An antibody Fv against a halobacterial DUF6516 family protein

The surface covered by this Fv was mostly a set of beta strands on a DUF6516 family protein from Halobacteria, together with nearby loops and part of the C-terminal region. All structures and binding effects described here were inferred by computation, not observed in experiments.

Target: MALTPTDLDGYARTDVYEDETLIRVSVRQTTDTAYPSGWRYTLHYGALTPYPPETLDDGTIRRYDNAHEDTRGHDLHVAPDPDPEIIQFPGMIDLYERFWSEVPKPRFGPSDDGGESS

Starting Fv: VH: QVHLVQSGSELKKPGASVKVSCKASGYSLTDLFIKWVRQAPGQGLEWMGWILALYGKPAYAQGFTGRFVFSLDTSVDTAFLEISSLKTEDTGIYYCATSPPDPLPGVRTDDGALDVWGRGTLVTVSS VL: QSVLTQPPSASGTPGQSVNISCSGSSSNDGIDAIYWYQQLPGTAPKLLIYRNNKRASGVPDRFSGSKSDTSASLAISGLRSEDEADYYCATLDISLDAILFGGGTKLTVL

The predicted pose of the binder on its target:
């Protein structure tokens, strides 16, 4: 089944890998006017222990977030550049798929968790 | 399937220490986020924090950053909760819990759920 | 810390439906993913619902969850005497990397 907005609403998962990196995903819908897109999210790939310049100082290799959406829009953080890029928001599903296309880890998501009754 | 087996009840005096164990079976402890939850008598569930072998140091909830210590002994697949300087308000049932591991090798997953629970360890602190 | 508020009690008769509410007061104008746990008397909690509305493995379809931006509800249809238990909502507070539990609701089946 194709991924839907309802599938992503409230989805949060952290995977930690033997190479001491992690993926952390958190996505929810919101009516807070600080988030004009109607979404609040973090899509993060990084190291457990920072390793600049391959990571930013906080360990980030690649992260999408909209913590300051109402003032800065949608941020992309990519090592080694400490300044985030402001991106055009393609929609939550498209951004989620984009993130996975860019990171070297197996995709996961609500539809991949298994255990759903049919 | 993961099972968590907790140590038996404890009766202690204020000022003493206690060490509660949580033995994992059916899966290696090194692959599990072990979560700790307290329940005082007649009260609700209270989050204490979690530990993962690879993550380095434990994560403690607010209010549990002093006398409460999470640790692991991976050689016997056992997680521990140690409480020092016991107070009567520490009386309660202490649970360990975890999520079922993702089937992918080398991946440790936390999805926010507490799917597998130990039976709990009652710690009673009275003078 | 954020607070999840549940009614302290709820009741119903066998065959009826009940809803148990869960309301958040998080500083971020909403609640994150909601989980529901059942605690039968004298036992450890059991996961019923994860991520707002997904049933855990083995949970009957008469249990269902829903969420709005500021509140959540656990619905139990076709009440049975074995449903008499304490029910807790919980959320993952991502900013604190922590789980926050509601105060619990004692369900009595008359």
């Amino acid at each position: 089944m194709a991924l839907t907005p309802t599938d992503l609403d409230g989805y949060a998962r952290t995977d930690v890998y033997e190479d001491e990196t992690l993926i952390r995903v958190s996505v929810r819908q919101t009516t807070d006017t600080a988030y004009p897109s109607g979404w609040r999210y973090t899509l993060h790939y990084g190291a457990l222990t920072p390793y600049p310049p391959e990571t930013l100082d906080d360990g980030t290799i690649r992260r999408y977030d909209n913590a300051h959406e109402d003032t800065r829009g949608h941020d992309l953080h990519v090592a080694p550049d400490p300044d985030p890029e402001i991106i055009q928001f393609p929609g939550m599903i498209d951004l989620y798929e984009r993130f996975w296309s860019e990171v070297p880890k197996p995709r996961f998501g609500p539809s991949d968790d298994g255990g759903e009754s049919s | 399937q993961v099972h968590l087996v907790q140590s038996g009840s404890e009766l202690k005096k204020p000022g003493a220490s206690v060490k509660v164990s949580c033995k994992a079976s059916g899966y290696s402890l090194t692959d599990l986020f072990i979560k700790w939850v307290r329940q005082a008598p007649g009260q609700g569930l209270e989050w204490m924090g979690w530990i993962l072998a690879l993550y380095g140091k434990p994560a403690y909830a607010q209010g549990f950053t002093g006398r409460f210590v999470f640790s692991l002994d991976t050689s016997v697949d056992t997680a521990f909760l140690e409480i020092s300087s016991l107070k009567t308000e520490d009386t309660g049932i202490y649970y360990c819990a975890t999520s079922p591991p993702d089937p992918l090798p080398g991946v440790r997953t936390d999805d926010g759920a507490l799917d597998v629970w130990g039976r709990g360890t009652l710690v009673t602190v009275s003078s | 810390q954020s607070v999840l508020t549940q009614p302290p009690s709820a009741s119903g008769t066998p065959g009826q439906s009940v809803n148990i509410s869960c309301s958040g007061s998080s500083s971020n104008d909403g609640i994150d993913a909601i989980y529901w746990y059942q605690q039968l008397p004298g036992t450890a909690p059991k996961l019923l619902i994860y991520r707002n509305n997904k049933r855990a493995s083995g949970v009957p379809d008469r249990f269902s969850g829903s969420k709005s931006d500021t509140s959540a509800s656990l619905a139990i249809s076709g009440l049975r005497s074995e449903d008499e238990a304490d029910y807790y909502c919980a959320t993952l507070d991502i900013s604190l990397d922590a789980i926050l539990f509601g105060g619990g609701t004692k369900l009595t089946v008359l």

Residues are numbered sequentially along each chain, and those of the binder are marked VH or VL. In the starting model, VH CDR-H3 ran along target residues Arg13 to Glu18, CDR-H2 covered target Val16, and VL CDR-L1 faced target Arg28. Each candidate was compared with the reference, the best design up to that point.

The first candidate combined VH L52A/L54I with VL D32P. Both CDR-H2 leucines had packed on target Val16, and VL Asp32 had formed a salt bridge with target Arg28. The variant showed greatly reduced predicted binding. It could not be placed reliably on the target, so its contacts were unknown. Lost packing, the lost charge or proline's rigidity could each have contributed.

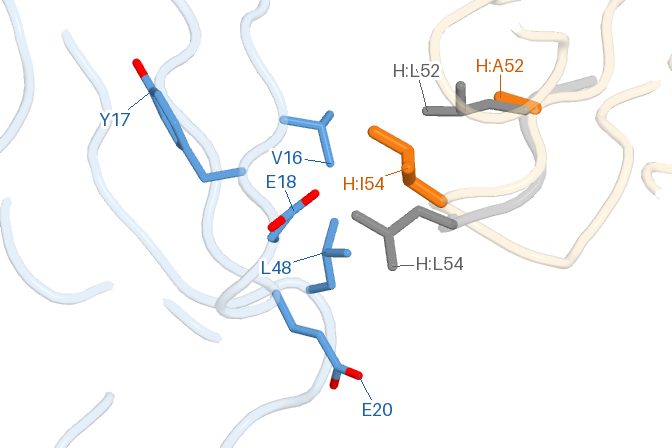
VH L52A/L54I overlaid on the earlier pose near target Val16, Glu18 and Leu48, with old side chains gray, new ones orange and target residues blue. The close-ups each come from a single predicted structure, whose polar contacts are dashed; the description keeps to bonds found in a majority of the models.

VL D29K reversed a CDR-L1 charge that lay close to the like charge of target Asp32. The binder with this swap was predicted to roughly match the reference. Lys29 found no stable partner. VH Gly106 gained a backbone hydrogen bond with target Glu18, while VL Asp69 lost its salt bridge with target Arg28, so gains and losses may have cancelled.

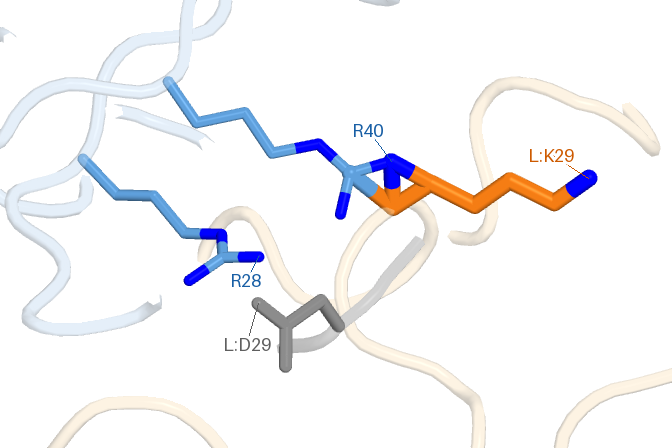
VL D29K near target Arg28 and Arg40, with the old binder overlaid on the new pose.

The next candidate carried VH T109S/D111Y and VL I94L. VH Thr109 had packed on target Arg13 and Asp15, hydrogen-bonding to the latter. VH Asp111 had grazed target Ala12 and Arg13, and VL Ile94 had rested on target Ser26. According to the prediction, these swaps made the binder worse at holding the target. Ser109 hydrogen-bonded to Arg13 and Asp15 but no longer packed on them, and Leu94 only brushed the surface. Tyr111 packed on target Arg13 and Asp113, apparently without making up the difference.

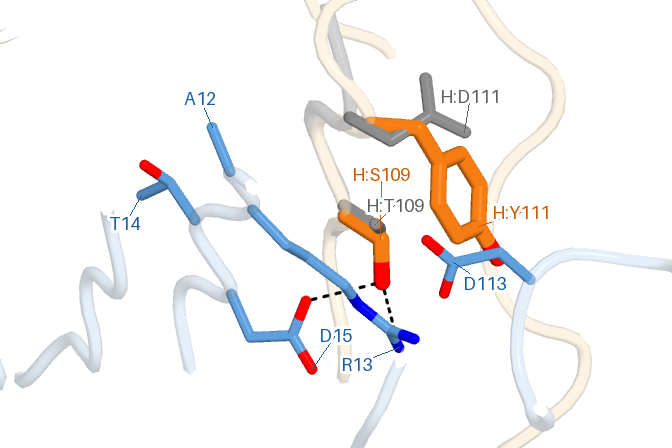
VH T109S/D111Y with target Arg13, Asp15 and Asp113.

VH D111N was then combined with VL G30L/D32E. VH Asp111 had only skimmed the target, as had VL Gly30 at target Arg28, where VL Asp32 made its salt bridge. For this variant, the modelled interface bound worse. Glu32 kept the bridge but lost the accompanying packing, and neither Asn111 nor Leu30 made substantial contact. Preserving the charge pair was evidently not enough, though no single swap could be blamed.

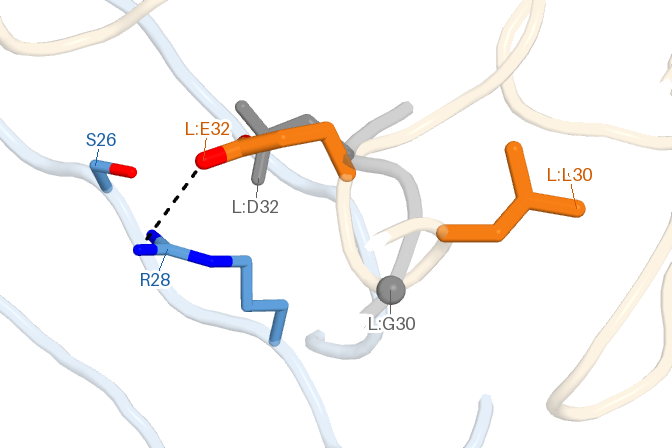
VL G30L/D32E beside target Ser26 and Arg28.

VL D32Y placed an aromatic ring where the aspartate had paired with target Arg28. The swap seemed to enhance predicted affinity, and this candidate became the reference. Tyr32 packed on target Gly10, Ser26, Val27 and Arg28, and VL Ala33 gained a backbone hydrogen bond with Gly10. A broad ring lying across the strands was probably worth more than an exposed salt bridge, which must compete with water.

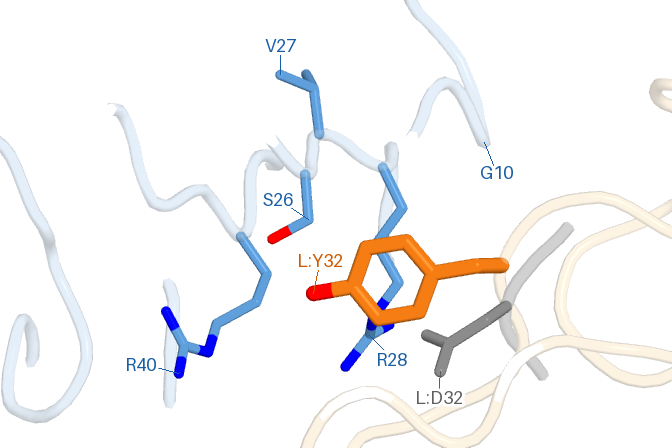
VL D32Y with target Gly10, Ser26, Val27 and Arg28.

VH L104Q made a CDR-H3 residue polar where it had packed on target Pro106. The variant showed essentially unchanged predicted binding. Gln104 made no lasting contact, suggesting that the leucine's packing had contributed little.

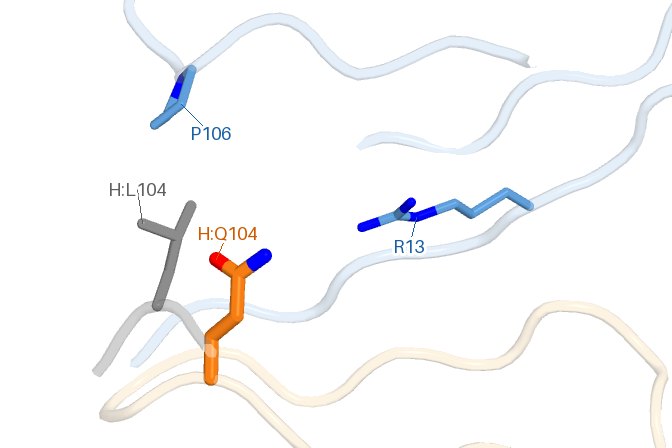
VH L104Q near target Arg13 and Pro106.

Another candidate joined VH R108F to VL I31E/Y32F. VH Arg108 had made a backbone hydrogen bond with target Val16 and a salt bridge with target Glu18. VL Ile31 had brushed target Arg28, beside the broad footprint of VL Tyr32. This binder was predicted to underperform the reference by a wide margin. Phe108 kept the backbone bond and packed on Val16 and Glu18, but could not pair with the acid. Glu31 made a backbone-mediated hydrogen bond with Arg28, Phe32 covered only target Ser26 and Arg28, and VL Asp29 lost a salt bridge with target Arg40. The missing bridges and smaller footprint were plausible causes.

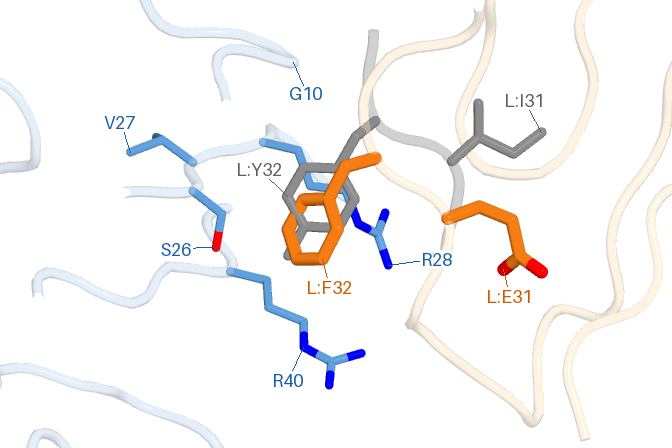
VL I31E/Y32F with target Gly10, Ser26, Arg28 and Arg40.

VH L52T shortened one of the leucines resting on target Val16. According to the prediction, it made the binder far worse at holding the target. Thr52 had no steady contact, and VL Ala33 lost its backbone bond with target Gly10. As a lone swap, it suggested that this position needed leucine's reach and nonpolar character.

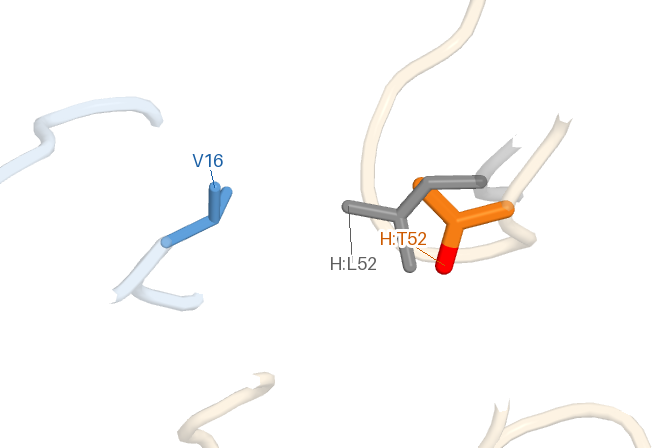
VH L52T beside target Val16.

VH L52D/Y55L/T109P altered residues that had packed on target Val16, Leu48 and the Arg13–Asp15 stretch, respectively. For this variant, the computed interface bound worse, and the pose shifted. Asp52 still touched Val16, Leu55 moved onto target Val16 and Glu20, and Pro109 lost the hydrogen bond to Asp15. VH Val107 left target Asp15 and Tyr17, while CDR-H3 gained contacts elsewhere. A charge against valine and a proline in the strand-hugging loop were both likely liabilities.

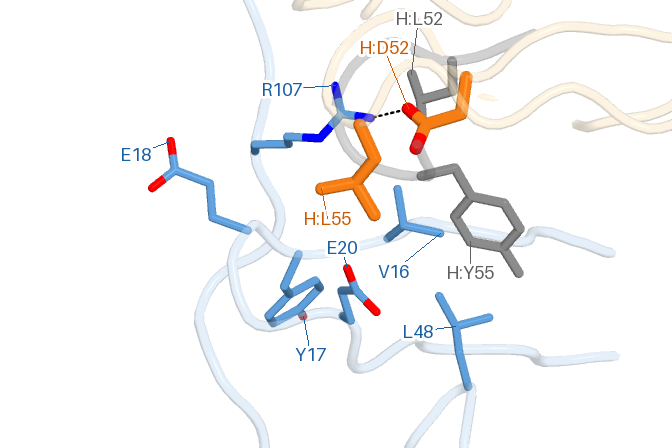
VH L52D/Y55L near target Val16, Glu20 and Leu48, with the old binder overlaid on the new pose.

VL N52V replaced a CDR-L2 residue that had just reached target Asp9. The swap seemed to diminish predicted affinity. Val52 made no stable contact, VL Ala33 lost its bond with target Gly10, and VL Arg51 stopped packing on target Pro110. The asparagine may have helped position its neighbors.

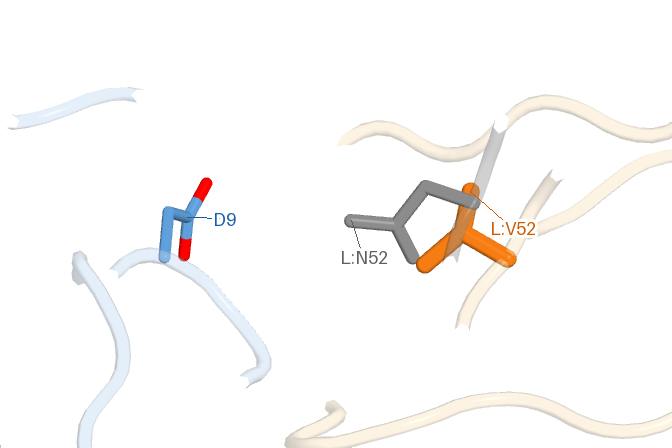
VL N52V near target Asp9.

VH L104K put a positive charge in place of the leucine on target Pro106. The variant showed improved predicted binding and became the reference. Lys104 had no steady partner, so its contacts did not explain the gain. Elsewhere, VH Tyr55 gained packing on target Val16, and VH Asp102 lost both a salt bridge with target Arg13 and an unfavorable approach to target Asp15. Since glutamine had made little difference, long-range attraction to this acidic target was one possibility.

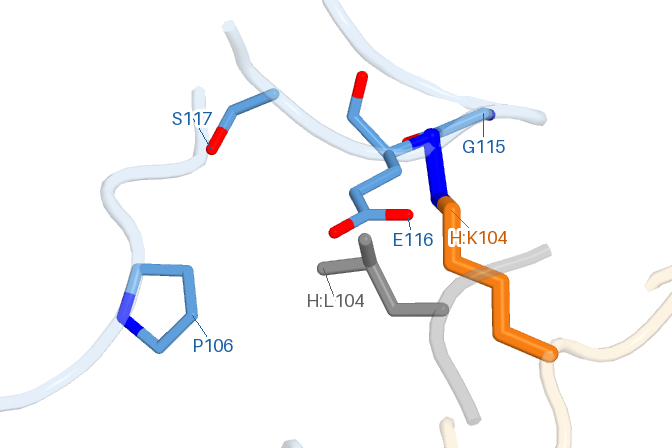
VH L104K with target Pro106, Gly115, Glu116 and Ser117.

VL L92N changed a CDR-L3 residue in glancing contact with target Ala12. The binder was predicted to perform about as well as the reference, which was retained. Asn92 made no persistent contact, consistent with a peripheral position.

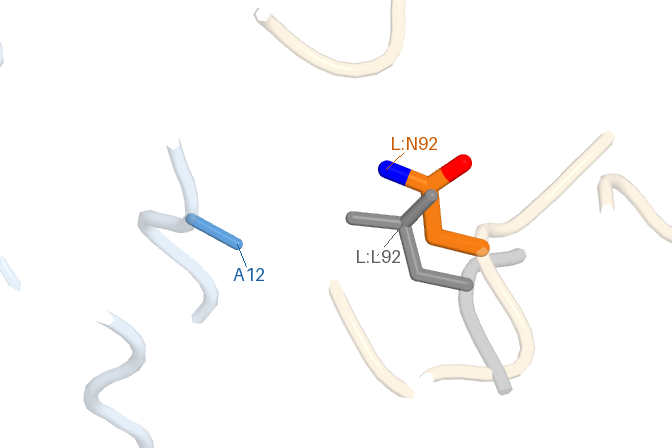
VL L92N near target Ala12.

VH F33W/Y55W/G106D enlarged two aromatic residues and added an acid. Phe33 had packed on target Val16, Tyr55 on target Val16 and Leu48, and Gly106 had skimmed target Val16 to Glu18. According to the prediction, the swaps made the binder better at holding the target, and all were carried into a new reference. Trp33 additionally reached target Thr14, Trp55 reached target Leu22, and Asp106 formed a backbone hydrogen bond with Glu18. Fuller burial of the hydrophobic patch probably outweighed some lost CDR-L1 contacts, although credit could not be divided among the swaps.

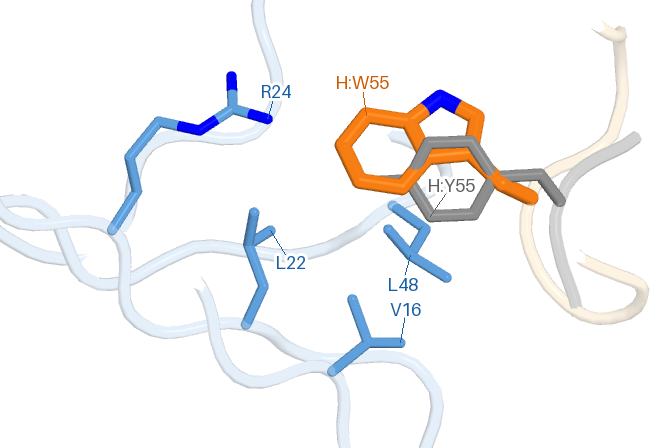
VH Y55W with target Val16, Leu22, Arg24 and Leu48.

VH W55F shrank the ring spanning target Val16, Leu22 and Leu48. For this variant, the modelled interface bound far worse. The pose shifted, and Phe55 kept Leu48 but otherwise lay against target Glu18 and Glu20. VH Leu54 left Val16, and VH Trp33 left target Thr14. The larger indole had apparently helped hold the binder in register.

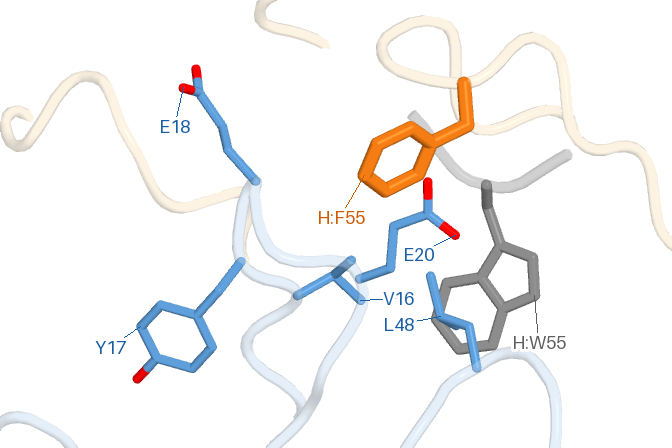
VH W55F near target Val16, Glu18, Glu20 and Leu48, with the old binder overlaid on the new pose.

The best design therefore carried VH F33W/Y55W/L104K/G106D and VL D32Y. Its interface was modelled with confidence, and it was predicted to bind far better than the starting Fv.

Final Fv: VH: QVHLVQSGSELKKPGASVKVSCKASGYSLTDLWIKWVRQAPGQGLEWMGWILALWGKPAYAQGFTGRFVFSLDTSVDTAFLEISSLKTEDTGIYYCATSPPDPKPDVRTDDGALDVWGRGTLVTVSS VL: QSVLTQPPSASGTPGQSVNISCSGSSSNDGIYAIYWYQQLPGTAPKLLIYRNNKRASGVPDRFSGSKSDTSASLAISGLRSEDEADYYCATLDISLDAILFGGGTKLTVL

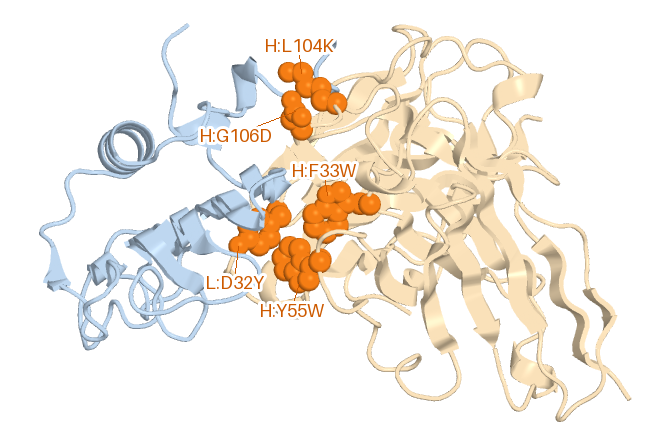
The final complex, with the target pale blue, the binder pale orange and side chains that differ from the start as orange spheres.

Overall, the predictions favored large nonpolar side chains around target Val16, Leu22 and Leu48, most clearly leucine at VH 52 and tryptophan at VH 55, accompanied by VH Trp33 and Leu54. They favored a CDR-H3 that bonded to the target backbone at Thr14, Val16 and Glu18, retaining VH Arg108 against Glu18 and VH Thr109 against Asp15, though those two were changed only in combinations. Tyrosine was preferred to aspartate at VL 32, over target Gly10, Ser26 and Arg28, and lysine was preferred at VH 104 for uncertain reasons. The predictions argued against shrinking the CDR-H2 anchors, placing valine at VL 52 and, more tentatively, introducing proline into the contact loops.